Side-chain swaps in a minibinder against a bacterial RiboL-PSP-HEPN domain-containing protein

Target sequence: MDCNIENNSVSYDLTICDDELQKIALIIGKVGKMDHSVPYLTRYSIIKTCGAIEHGFKTLISDYALDAQSEQLKNFVEKKFRNSSMNPSYTNICDGLKSFDKKWCQTFKNKVNSLPEKEKILDSLESLNNARNSFAHGGIPSTSFDDVRVYFYDSLKILKLLEESITEE

Starting binder sequence: SEIEEELEEILEYLDELIEEMEDELDETDDEDEIQFLKAAISQLASSYEKVYDEYIKEKKKRKKK

Computed backbone of the complex, before any changes:
């Protein structure tokens, strides 16, 4: 997978996530979409993809904000921002950007508003977050595995715009 | 063979996934998560056996040749 993310750590983590999705697709192809394991594989995929997007956006923001900063400030930001639990919703991404620089947030919103297929891409990000949040205890996920892959790739487009917003001047 | 190699890759990843879920099972106190993980491990083990049976059949084809 080529996600076009320039941050090496984030690009690596997203590639690992995509590699796992490809392996899960191979399993489903062998056992069949109606196999009893498929709902569990799909739920695992939702957790992994949503977590990868969350870690990605927090790492993109904190890496740039902390470049050449003191170790003490790095430790504080890691504890308060990077290690905090924050679903990667559009609102939370914007709030994360704003907490560092309002200009970053405005640039990001402008880039998102200019996206081709903006509504589809934002719906995918929301659907991924809703799927992650809606796990019934012991329940079968309502989202298909093929949907999870679509949501992941659309969410990567948001991460790319976020990176551009932080690194652009 | 390419088919045999693909089946080996699937089996290896299923083992890795089951191991990860077993580690999560050891770490959680949430009863609903415990029930989910136990069911998931059981179903993935069943899938492993299905793929393993296909892998053995594929190996027998190569041995005959």

All structures and outcomes here are computed rather than measured, with each swap judged by comparing predicted interfaces.

The first mutant carries M21E, in the binder's first helix, and ranks far lower than the parent sequence. Methionine rests against target Y44, whereas with glutamate the model cannot place the binder reliably. There are no new contacts to interpret, but a charged group is probably a poor substitute for the long, flexible, nonpolar side chain that fits against this ring.

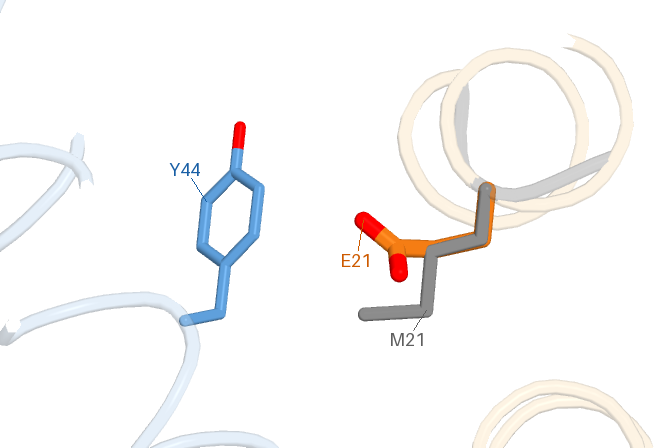
M21E is laid onto the parent's pose beside target Y44, with the old side chain gray, the new one orange and target residues blue. In every panel, a dashed line is a polar contact in that particular model; the discussion ignores those that don't recur across predictions.

L17W, one turn earlier in the same helix, also ranks far lower. Leucine touches target Y44. Tryptophan keeps that contact and reaches target E20 and I24 as well, while binder Y13 loses its contact with I24. The large ring seems to crowd a neighbor out of place, so touching more of the target brings no benefit.

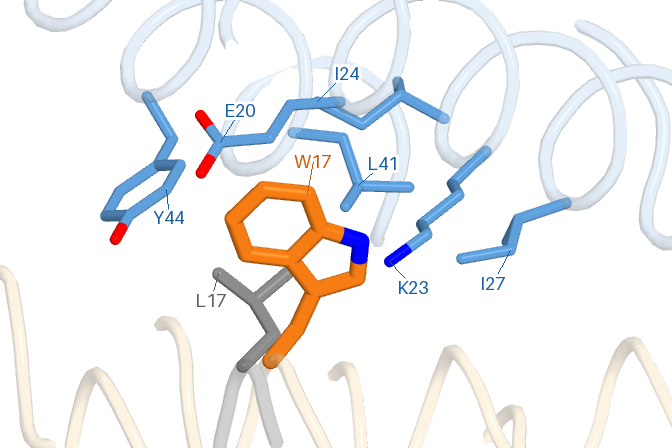
L17W is shown among target E20, K23, I24, I27, L41 and Y44.

With E20W, the binder ranks lower. Its glutamate lies near the like charge of target E20, but also forms a hydrogen bond to target Y44 and a salt bridge to target K48. Tryptophan only leans on Y44. Binder Y13 gains a hydrogen bond to target E20, and binder M21 loses contact with Y44. The two polar links at position 20 appear to be worth more than relief from the repulsion.

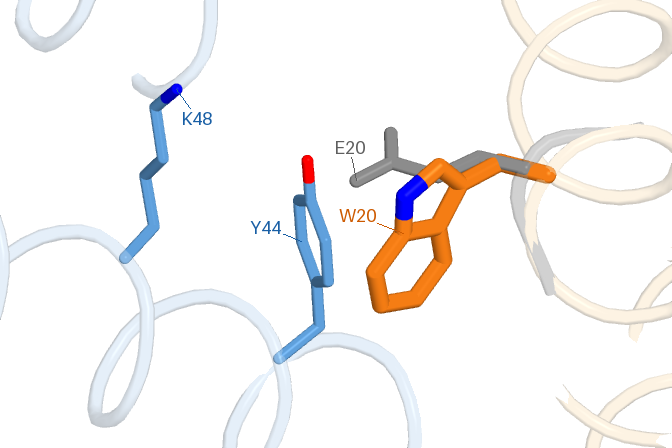
E20W is shown with target Y44 and K48.

In the binder's second helix, S47Y ranks far lower. The small serine makes hydrogen bonds to target D35, in a loop, and to target S37. The tyrosine mutant has no dependable binding position. Although tyrosine also has a hydroxyl, it holds it much farther from the backbone, and the ring probably cannot fit where serine does.

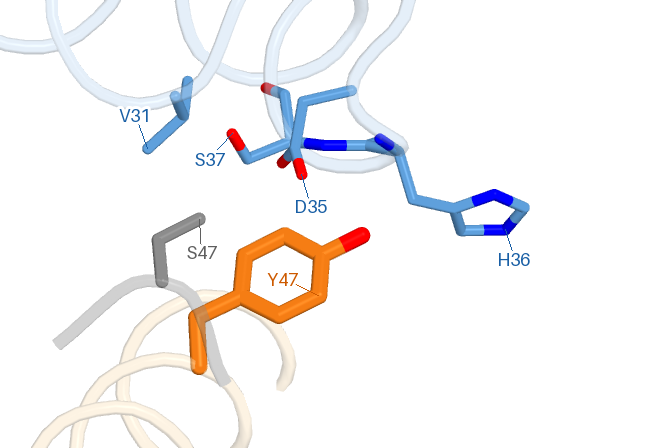
S47Y is shown near target V31, D35, H36 and S37.

The A40P mutant falls far lower in the ranking. Alanine and proline both touch target Y40 from the second helix, but in the mutant's first helix, E20 and M21 lose their contacts with target Y44, including the hydrogen bond from E20. Proline lacks the backbone NH that a helix relies on, and a distortion here could shift how both helices meet the target.

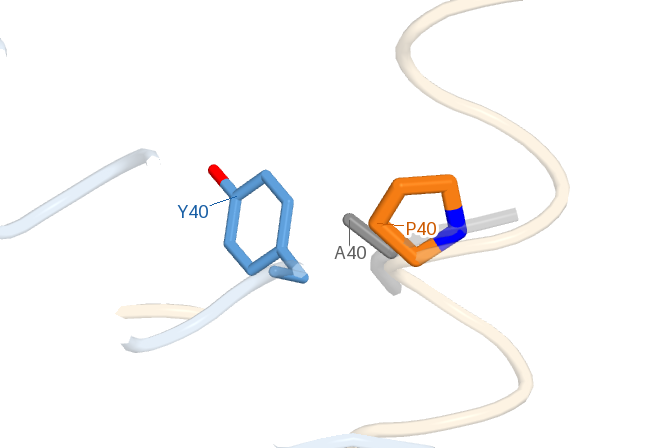
A40P is shown against target Y40.

A40S, at the same position, ranks lower, though not by as much. Serine still touches target Y40 and no other contact changes, so the contacts do not explain the drop. A plausible reading of both swaps is that this spot suits a small, nonpolar residue that favors a helix. The parent sequence keeps its alanine.

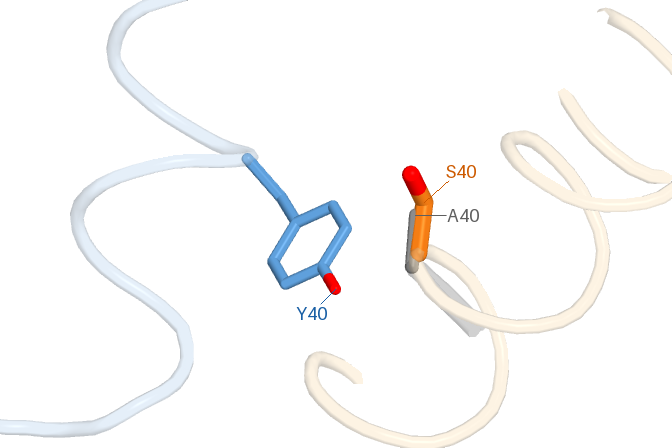
A40S is shown against target Y40.

D32E ranks about level with the parent sequence and is not kept. Neither aspartate nor glutamate at this second-helix position makes a lasting contact with the target. The swap preserves the charge and adds one carbon, which apparently matters little outside the main interface.

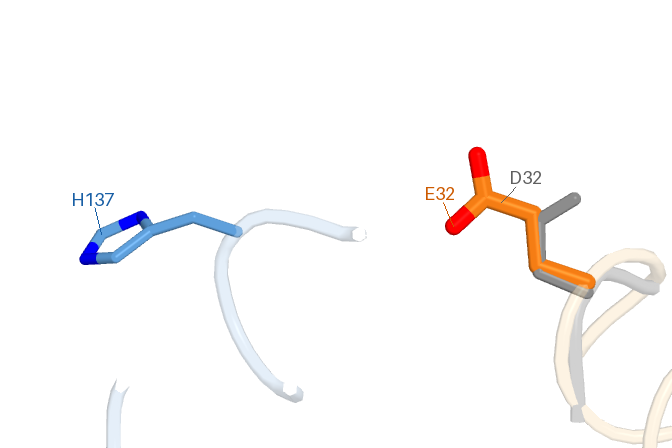
D32E is shown with target H137.

A39E likewise leaves the rank essentially unchanged. Glutamate touches target Y40 from the second helix, as alanine does. Elsewhere, binder E9 gains a contact with target K23, while binder I10 loses target K30 and binder M21 loses target Y44. These shifts bring no net advantage in this sequence, and the swap is set aside.

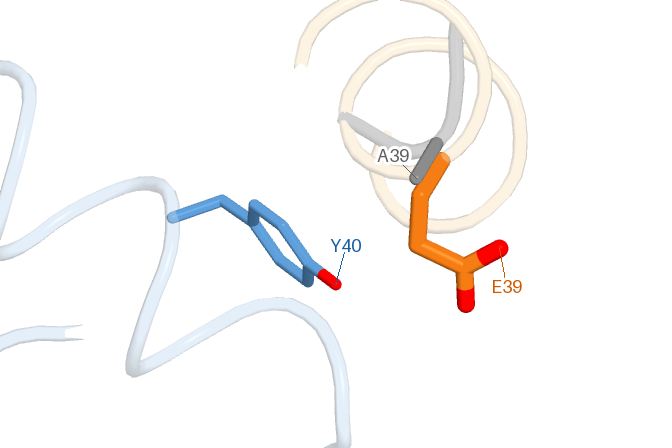
A39E is shown beside target Y40.

The next mutant, E9M in the first helix, ranks higher. Glutamate only grazes target K23, whereas methionine settles against it. Lysine has a long hydrocarbon stem beneath its charged tip, and a flexible nonpolar side chain may use that surface better than an acid that hardly reaches it. This mutant becomes the parent sequence.

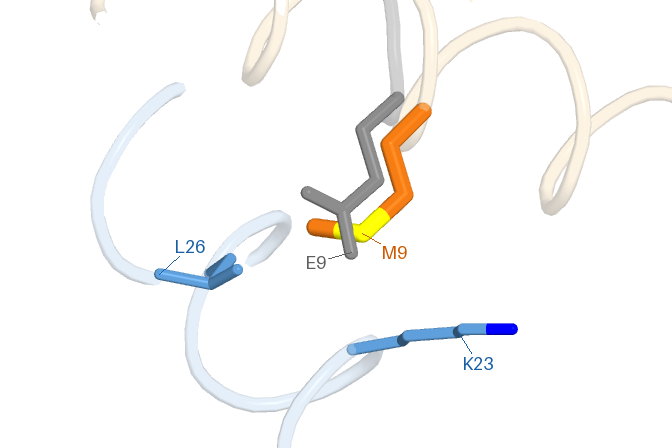
E9M is shown with target K23 and L26.

Q43W ranks about the same as the new parent. From the second helix, tryptophan touches the same target residues as glutamine: H36, S37 and Y40. Binder D32 also picks up target H137, and binder F36 picks up target G138. There seems to be room for a large ring here, but the added contacts do not lift the rank, and glutamine stays.

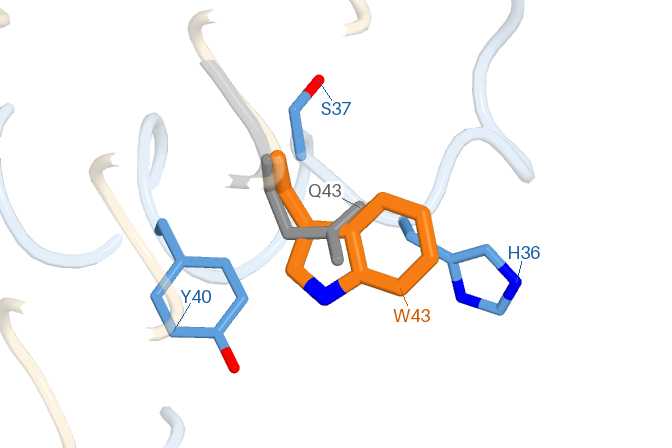
Q43W is shown with target H36, S37 and Y40.

S47M sends the binder far lower. Methionine cannot reproduce serine's hydrogen bonds to target D35 and S37, and the model again fails to settle on a placement. Since both a rigid aromatic residue and a flexible nonpolar one fare badly, the site probably needs a short polar side chain, although these mutants do not separate size from hydrogen bonding.

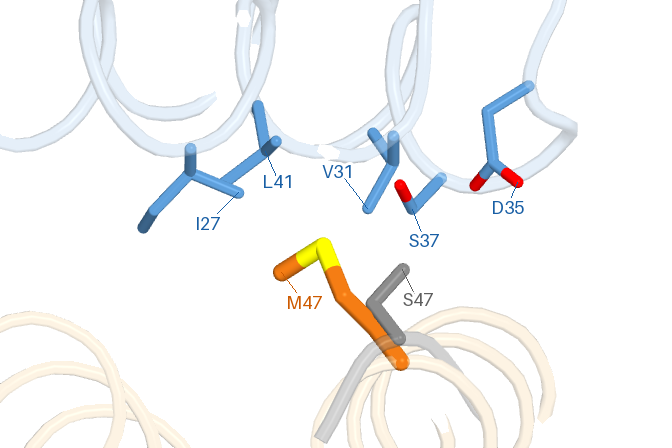
S47M is laid onto the parent's pose near target I27, V31, D35, S37 and L41.

For I10F, in the first helix, the rank hardly moves. Isoleucine touches target L26, I27 and K30, and phenylalanine keeps L26 and K30. Binder E24 gains a contact with target Y44, but binder L7 loses target K30 and binder S47 loses both hydrogen bonds. That last loss suggests that bulk is an important part of the problem with the swaps at position 47. I10F is not carried forward.

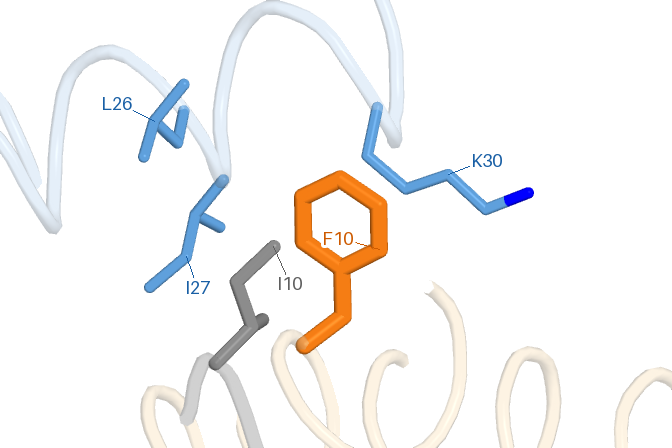
I10F is shown with target L26, I27 and K30.

E8K ranks higher than the parent sequence. Neither residue at this first-helix position holds a steady contact with the target, so the effect appears indirect. Farther along the helix, binder E20 forms a salt bridge to target K48, present in the starting design but missing in the parent, and binder E24 comes against target Y44. A lysine may steady this very acidic helix by easing repulsion, though the contacts do not establish that. The parent sequence now carries E8K and E9M.

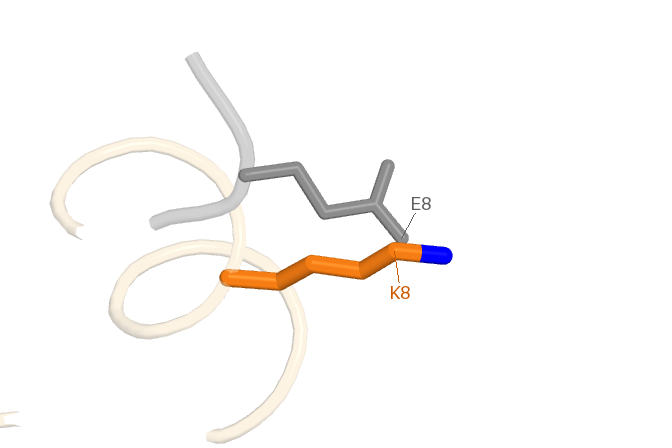
E8K is shown with no target residue close enough to draw.

A39E, tried again on this parent, ranks far lower. Position 39 still touches target Y40. Binder Y13 gains contacts with target E20 and I24, and binder Q43 with target H36, while binder E20 moves away from target E20. However, the salt bridge from binder E16 to target K23 and the hydrogen bond from binder E24 to target Y44 both disappear. Losing those links may explain the drop, and a swap that is neutral in one sequence can evidently be costly in a close relative.

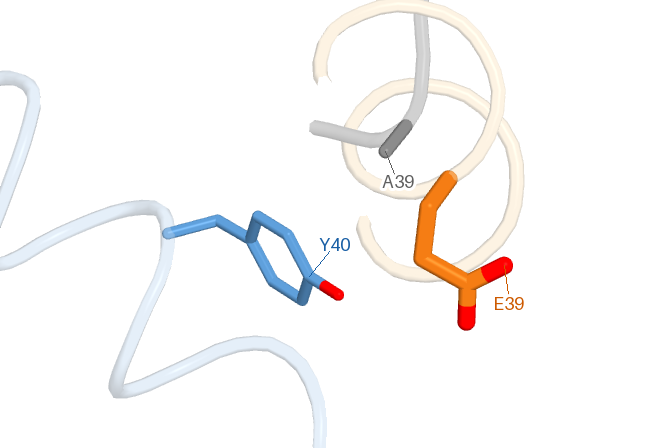
A39E is shown beside target Y40 in the binder carrying E8K and E9M.

Y13A ranks roughly even with the parent sequence. Tyrosine lies across target K23, L26 and I27 from the first helix, and alanine still touches K23 and I27. Binder Q43 gains target H36, while binder I10 loses target I27 and binder E20 loses its bonds to target Y44 and K48. The contacts do not explain why these losses cost so little. The ring appears dispensable, but with no gain from removing it, tyrosine stays.

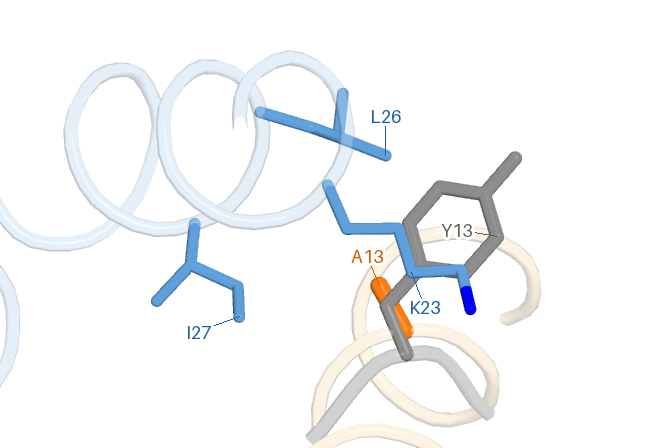
Y13A is shown with target K23, L26 and I27.

The E16L mutant ranks lower. Glutamate in the first helix forms a salt bridge with target K23, whereas leucine finds no stable partner. Binder E6, M9 and Y13 gain contacts with target L26, K23 and E20, respectively. Binder I10 loses target K30, and binder E20 leaves both the like charge of target E20 and its bridge to target K48. The lost charge pairs are the likeliest cost, suggesting that K23 is best met by an acid from this position.

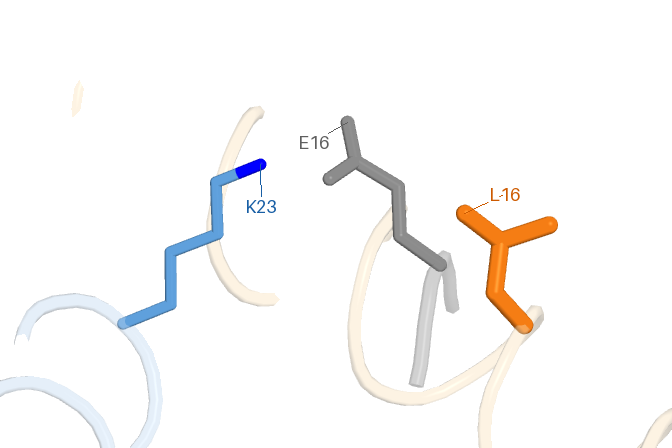
E16L is shown with target K23.

M21L ranks far lower. Leucine only brushes target Y44, which methionine contacts well, and the binder shifts on the target. Binder E24 loses its hydrogen bond and close contact with Y44, and binder E16 loses its salt bridge to target K23. Being nonpolar is apparently not enough here, since the shorter, branched leucine seems unable to maintain the arrangement.

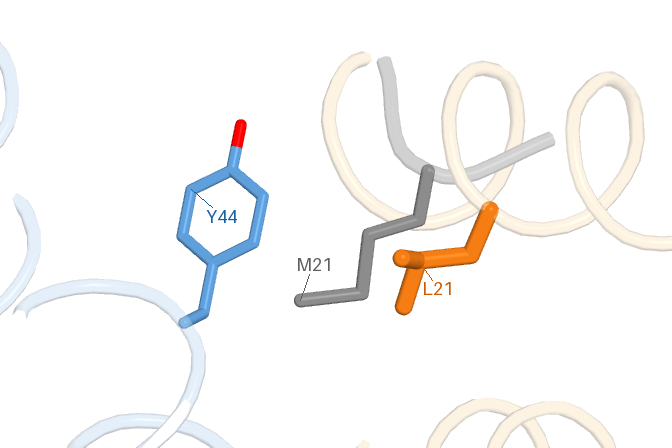
M21L is shown beside target Y44.

M21I, too, comes out far lower. Isoleucine does touch target Y44, and the only contact lost is between binder E24 and that same ring, a small change that does not fully explain the drop. Taken with glutamate and leucine, the result suggests that this position depends on methionine's combination of reach, flexibility and nonpolar character.

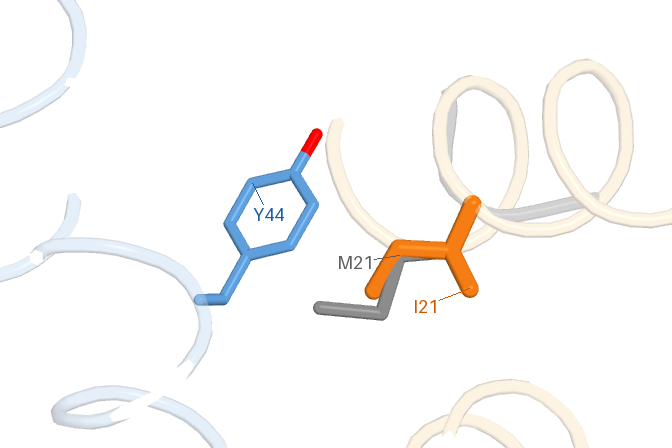
M21I is shown beside target Y44.

The best design overall is the parent sequence carrying E8K and E9M. It ranks far higher than the starting binder, and its interface is predicted with confidence.

Final binder sequence: SEIEEELKMILEYLDELIEEMEDELDETDDEDEIQFLKAAISQLASSYEKVYDEYIKEKKKRKKK

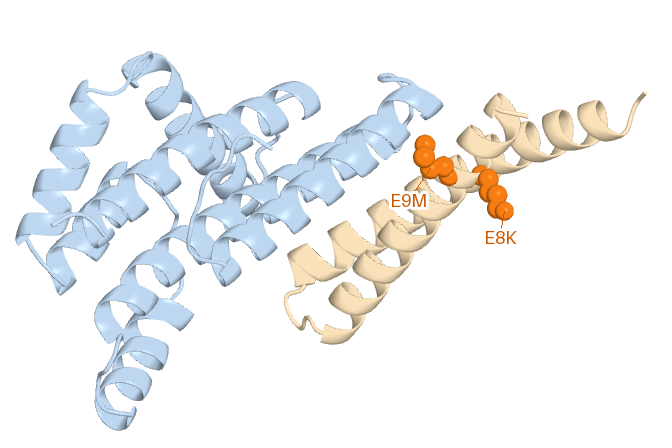
The final complex is shown with the target pale blue, the binder pale orange and the side chains changed from the start as orange spheres.

The predictions favor a binder that surrounds target Y44 with closely fitting side chains. That means leucine at binder position 17 and methionine specifically at 21, with glutamates at 20 and 24 that hydrogen-bond to Y44 and pair with target K48. Further along the first helix, binder L7, I10, Y13 and L14 cover the patch around target L26, I27 and K30, with some freedom of size at 10 and 13. Target K23 is well served by an acid at binder position 16, and methionine is favored over glutamate at nearby position 9, although its contact with K23 does not persist in the final model. Lysine at binder position 8 helps without touching the target.

On the second helix, the predictions favor alanines at binder positions 39 and 40 against target Y40, and a small serine at 47 beside target D35 and S37. Position 43 accepts glutamine or tryptophan. Binder F36 against target Y40, R43 and Y44, binder L44 against target L41, and the salt bridges from binder K50 to target D35 and binder E54 to target K30 complete the modelled interface, though none was tested by a swap.

The changes to avoid, on these predictions, are bulky residues at binder positions 17 and 47, proline or serine at 40, glutamate at 39 once E8K and E9M are present, nonpolar replacements for the acids at 16 and 20, and even conservative substitutes for M21.